Side-chain edits in a minibinder against ribosomal RNA large subunit methyltransferase H

The target was ribosomal RNA large subunit methyltransferase H from Bacteroidota.

Target sequence: MKITLLNMGKISDSYLKEGIEKYFGRLKHYTQIEIHDLELPAKWQKLPPLELKKKEADLQLKWIEKADCVVLLDESGRQFGSLEFSTFIQQKQLQSIRHLMFVSGGSWGFDTTIYEKAHLKISLSKMTFPHHLVRLIFLEQLYRAFTLLRNEPYHNA

Starting binder sequence: SSEAERIKQRTLRRVRAAGEPKAAAYFEKVADELVQIYEERLERQLAAVEAAGGEDEEARKEEVRRELIANLERLMRIAATIFFDLVRDRQAAQ

Backbone model:
Amino acid sequence: MKITLLNMGKISDSYLKEGIEKYFGRLKHYTQIEIHDLELPAKWQKLPPLELKKKEADLQLKWIEKADCVVLLDESGRQFGSLEFSTFIQQKQLQSIRHLMFVSGGSWGFDTTIYEKAHLKISLSKMTFPHHLVRLIFLEQLYRAFTLLRNEPYHNA
Amino acid sequence: SSEAERIKQRTLRRVRAAGEPKAAAYFEKVADELVQIYEERLERQLAAVEAAGGEDEEARKEEVRRELIANLERLMRIAATIFFDLVRDRQAAQ
């Protein structure tokens, strides 16, 4: 199974980059994984929230069409504990899903068209993470899920 | 709030004890953001409960406080885990 994490915007903070690269490198030992950071032209970043989300959706839809299962990282989604998330990943492997895509939105969330195209929504927390932290936290939680599936030392449940 | 600050300081003491000043400084920046988001969400949700009113207003406020503080604790633990993991890997690579 291939896993893709699709994000809006790039990370400029060197410590965040280091953390992302470390968990990404670990995850390559468990699954085929890709990370893609989509960008809008700077001139469009001044658009009102509704119009900005529509422009982001145009980029996101091109990627979402490629995946067999699309999961939004959204605070309205079902909140998973680490064990529930590991079970979710195992279920997608057992269902023979070839391409599982997780999508994090921009600062204003997702356009309606993205909600309509997605198969599922999950939440990392009831509080919204700062946008620039979401991808690092997701990668740690995904790594934890794989260590739990293999009963490896990392998670202290 | 004083409880959110206590959670931050307790977690920060653990992170600082790992002995990596740059990572501790970065964690503190993240922890400050998490406390700020908690406080903003708490203020907004308490105001919504007050605006709705009702006979159980204080019970509903207390539920909001409990839920948000539990989420803050979870986020702090996740952030601390990431920090410890990065420090430990650097030490093992030496």

All structures and binding effects here were computed, and would need experiments to confirm them.

1. With I37G applied to the starting design, predicted binding was enhanced. I37, on binder helix 2, had packed against target M127 and P130, whereas the glycine only grazed target M127 and T128. Nearby, binder R41 gained packing with target M127, binder L68 reached target K126, and binder N71 formed a hydrogen bond to target Q79. The losses included the contact of binder L34 with target F129 and the salt bridge from binder D89 to target R26. Glycine usually costs helix stability, so the gain may have come from letting the neighbouring residues settle against this target loop. This variant became the parent, the design on which further edits were made.

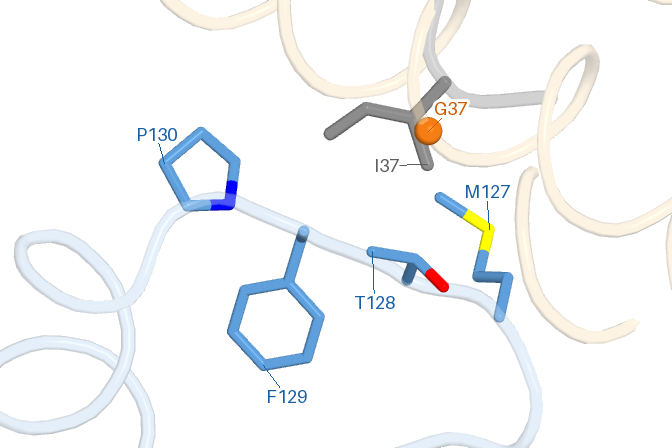
I37G beside target M127, T128, F129 and P130, with the old side chain in gray, the new residue in orange and the target residues in blue. Throughout, dashed lines are the polar contacts of just the one model drawn; the text counts only contacts that most of the models share.

2. E67F+R74Y versus the parent gave the parent the advantage in predicted binding. Both positions lay on binder helix 3. E67 had formed a salt bridge with target K126, which phenylalanine could only lean against. Binder R74 had hydrogen-bonded to target Q141 and the backbone of target L124, and tyrosine kept just the Q141 bond. Either lost polar interaction could have mattered, but the paired edits could not be judged separately. Neither was kept.

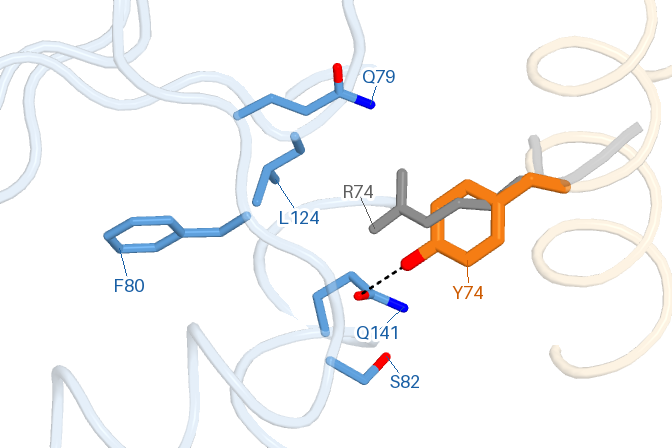
R74Y with target Q79, F80, S82, L124 and Q141.

3. For L68A, computed binding went down. The leucine on binder helix 3 had rested against target K126 and M127, and alanine made no consistent contact with the target. A methyl group was probably too short to cover the methionine and the aliphatic stem of the lysine. The parent kept L68.

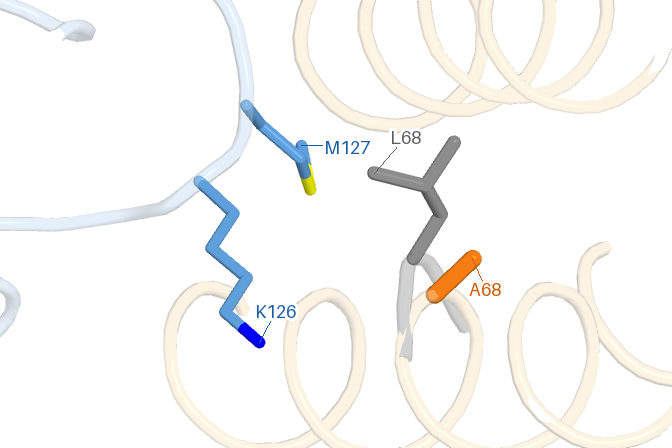
L68A with target K126 and M127.

4. The next edit was L34I, and the resulting variant was predicted to bind about as tightly as the parent. L34 on binder helix 2 had packed against target M127, while isoleucine only brushed it. The swap preserved hydrophobic character but moved the branch closer to the backbone, and the tie suggested that close packing from this position contributed little. The edit was not carried forward.

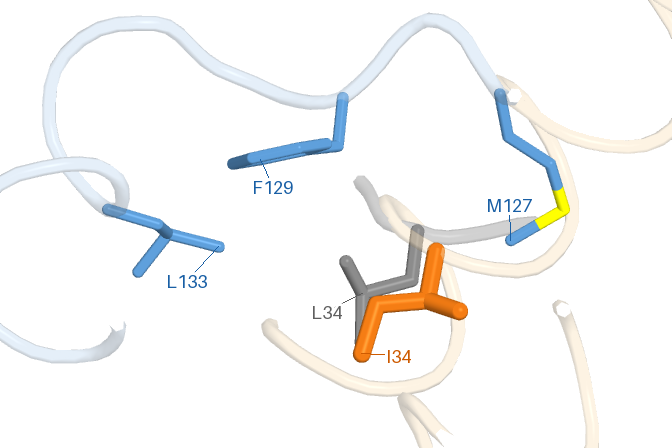
L34I with target M127, F129 and L133.

5. When Y26M was introduced into the parent, modelled binding was essentially unchanged. The tyrosine on binder helix 2 had lain across target D13, Y15 and L16, and methionine retained only the Y15 contact. Elsewhere, binder F84 picked up target A157, while binder N71 lost its hydrogen bond to target S125. The broad footprint of the aromatic ring was apparently dispensable, but methionine offered no gain and the parent stayed as it was.

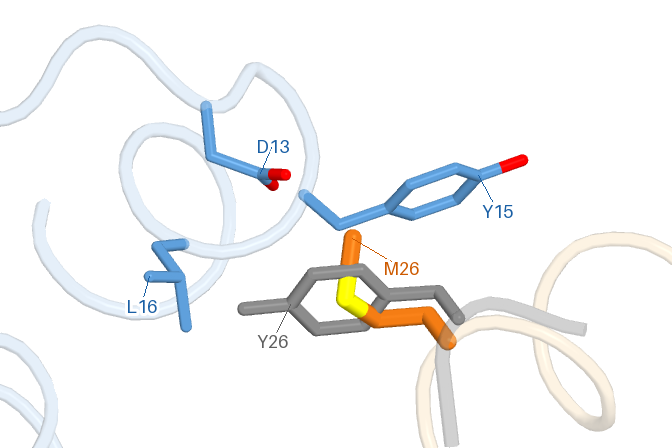
Y26M with target D13, Y15 and L16.

6. With I82W+R90W applied, predicted binding was greatly reduced. On binder helix 3, I82 had sat among target Y23, L136 and E140, while binder R90 had touched target Y15 and formed a salt bridge with target E18. The variant could not be placed reliably on the target, so there were no new contacts to interpret. An indole may have been too large for the space around position 82, and the edit at 90 removed a favorable charge, but neither was tested alone. Both were dropped.

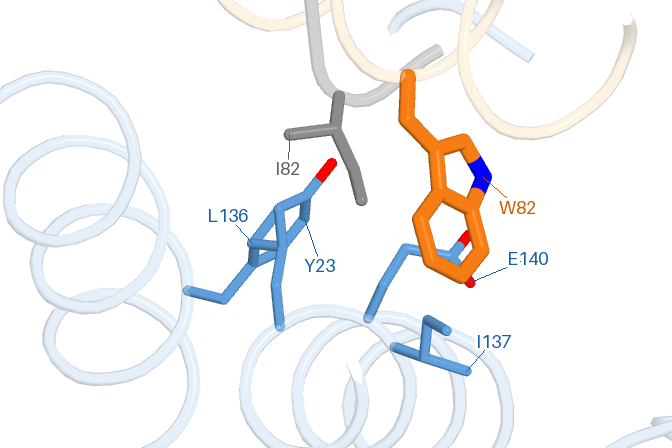
I82W with target Y23, L136, I137 and E140.

7. R88A versus the parent was a tie in computed binding. R88 on binder helix 3 had placed its positive charge near target R26, and alanine had no persistent partner on the target. Binder R90 also lost its packing against target Y15. Removing a like-charge pair might have been expected to help, but exposed, flexible arginines can turn away from each other, so the repulsion may have been mild. R88 stayed.

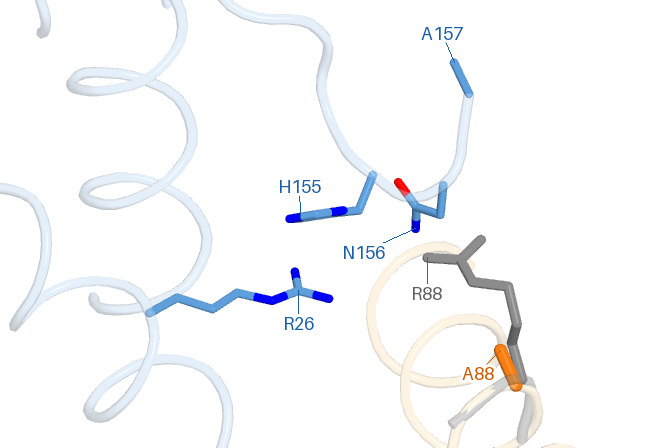
R88A with target R26, H155, N156 and A157.

8. For G37F+D85Y, predicted binding stayed about level. On binder helix 2, phenylalanine spread over target T128, F129 and P130, where glycine had hardly made contact. On helix 3, D85 had touched target K22, hydrogen-bonded to target Y23 and formed a salt bridge with target R26. Tyrosine instead packed against target Y23, R26 and Y154 and hydrogen-bonded to R26. The salt bridge from binder E67 to target K126 also disappeared, as did some packing by binder A23 and R41. New aromatic contacts may have balanced the losses, or one edit may have masked the other. Neither was adopted.

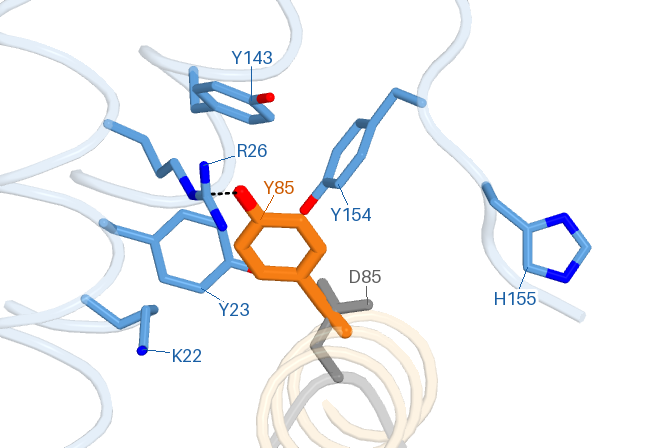
D85Y with target K22, Y23, R26, Y143, Y154 and H155.

9. R74K was evaluated next, and it gave a looser predicted binder than the parent. Arginine on binder helix 3 had linked target Q141 with the backbone of target L124. Lysine bonded to the backbones of target F80 and L124 but missed Q141. Binder D85 and R88 gained hydrogen bonds to target H155, while binder E33 and L68 lost their packing against target P130 and K126, respectively. Keeping the positive charge was evidently not enough, though the cost could have arisen locally or from those more distant losses. R74 was retained.

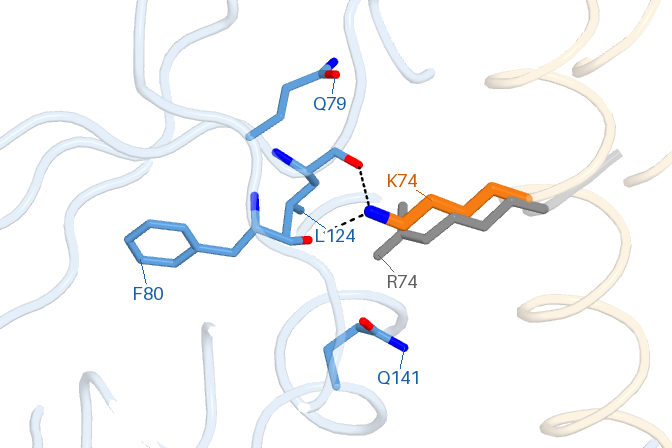
R74K with target Q79, F80, L124 and Q141.

10. When R41K was introduced into the parent, computed binding was left much the same. R41 on binder helix 2 had formed a salt bridge with target E75, hydrogen-bonded to the backbone of target K126 and touched target M127. Lysine preserved the salt bridge and the M127 contact, and packed against K126 in place of the hydrogen bond. One long, positive side chain seemed to do much the same job as the other, and the edit was not kept.

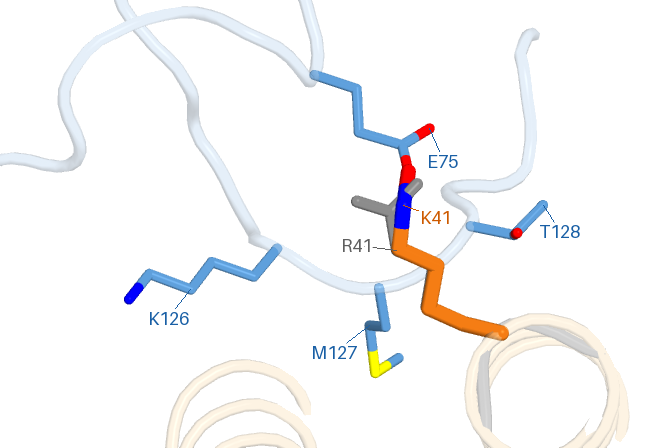
R41K with target E75, K126, M127 and T128.

11. With A23L+Y26S applied, binding was predicted to be enhanced. Both edits lay on binder helix 2, facing target Y15. Leucine at 23 kept alanine's contact with that ring while offering a larger nonpolar surface. Serine at 26 also touched target Y15, and traded tyrosine's packing against target D13 and L16 for hydrogen bonds to D13, S14 and the Y15 backbone. Binder F27 and V30 now reached target Y15 too, and V30 met target L16, although binder I78 and R90 lost some packing. Redistributing the bulk probably seated target Y15 better against the helix, but neither edit could be credited alone. The pair was carried forward in the new parent.

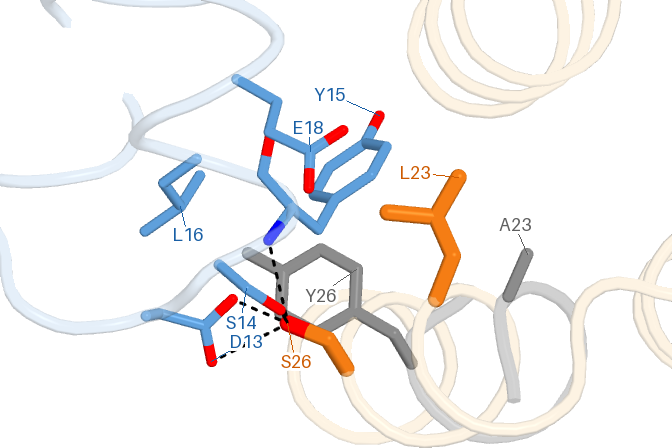
A23L+Y26S with target D13, S14, Y15, L16 and E18.

12. The edit under evaluation was L34V, and the variant was modelled to bind about as tightly as the parent. In this parent, L34 on binder helix 2 lay against target L133, while the shorter valine only skimmed target M127 and L133. Together with the isoleucine result, this suggested that the position tolerated aliphatic side chains of differing shape. L34 remained.

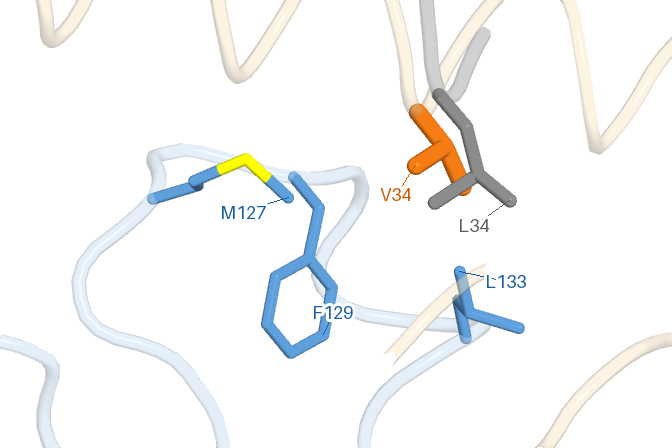
L34V with target M127, F129 and L133.

13. When R41S was introduced into the parent, predicted binding was greatly improved. The arginine on binder helix 2 gave up its salt bridge with target E75 and its hydrogen bond to the target K126 backbone. Serine instead nestled against target M127 and hydrogen-bonded to both the backbone and the side chain of target T128. Binder E33 gained a hydrogen bond to target H132, and binder L34 and L75 gained packing with target M127 and I137, respectively, although binder S26 lost its hydrogen bonds to the target. A short hydroxyl side chain plausibly allowed a closer fit to the loop than arginine or lysine had, outweighing the salt bridge. This variant became the parent.

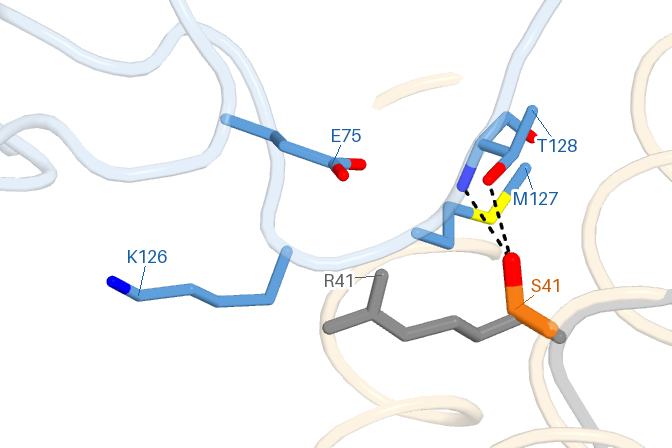
R41S with target E75, K126, M127 and T128.

14. G37T versus the parent left the parent far ahead in predicted binding. Where glycine on binder helix 2 had scarcely met the target, threonine hydrogen-bonded to the target T128 backbone and packed against target F129 and P130. Binder S26 also recovered its hydrogen bonds. However, binder S41 lost its bond to the target T128 side chain, and binder L34 and L75 lost the packing they had just gained. Threonine, like the original isoleucine, branches at the beta carbon and may have wedged the helix out of its preferred position. Size alone was a less convincing explanation, since phenylalanine had been tolerated, albeit alongside D85Y and before R41S. G37 stayed.

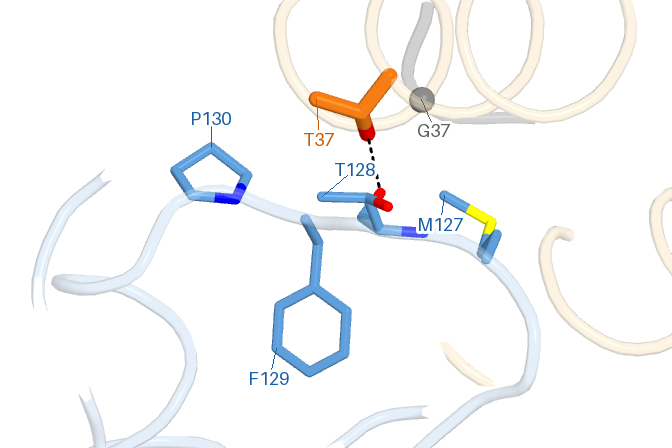
G37T with target M127, T128, F129 and P130.

15. For R74H, computed binding held about steady. Arginine on binder helix 3 had hydrogen-bonded to target Q141 and the backbones of target F80 and L124, whereas histidine made only glancing contact with L124 and Q141. The contacts did not explain why this was tolerated when lysine, in an earlier parent, was not. The edit was not carried forward.

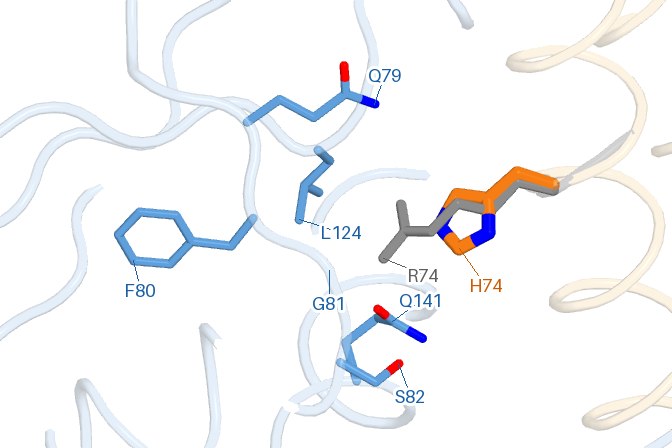
R74H with target Q79, F80, G81, S82, L124 and Q141.

The best design overall was variant 13, which carried A23L+Y26S+I37G+R41S and was predicted to bind far better than the starting design, with a confidently modelled interface.

Final binder sequence: SSEAERIKQRTLRRVRAAGEPKLAASFEKVADELVQGYEESLERQLAAVEAAGGEDEEARKEEVRRELIANLERLMRIAATIFFDLVRDRQAAQ

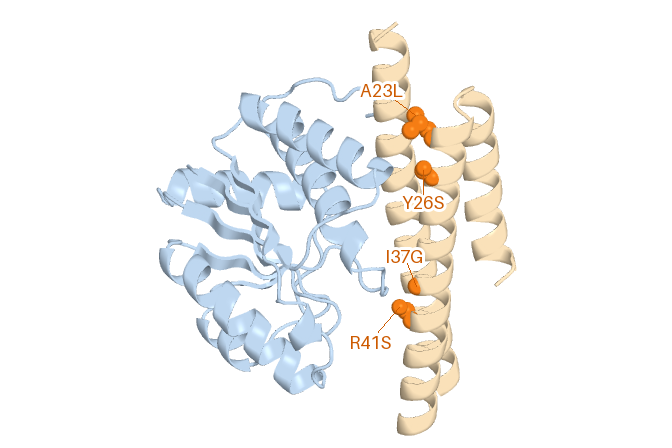
The whole final complex, with the target in pale blue, the binder in pale orange and the side chains changed by A23L+Y26S+I37G+R41S as orange spheres.

Against this target, the predictions favored small residues where binder helix 2 crossed the target loop from K126 to P130: glycine at 37, and serine at 41 to hydrogen-bond with target T128. Around them, larger binder side chains at L34, Y38, L68, L72 and L75 enclosed target M127, and binder N71 supplied hydrogen bonds to target Q79, S125 and the K126 backbone. Position 68 did better with leucine's reach than with alanine, while 34 accepted leucine, isoleucine or valine. Opposite target Y15, the favored combination was leucine at 23 with serine at 26.

Along helix 3, the best model used binder I78 and I82 for nonpolar packing against the target helix bearing L136, I137 and E140. Binder D85, D89 and R90 paired with the opposite charges of target R26, K22 and E18, respectively, though none of these helix 3 positions was edited alone. Binder position 74 did about equally well with arginine or histidine. The predictions argued against beta-branched residues at 37, long positive side chains at 41, alanine at 68 and lysine at 74, and against the combinations E67F+R74Y and especially I82W+R90W.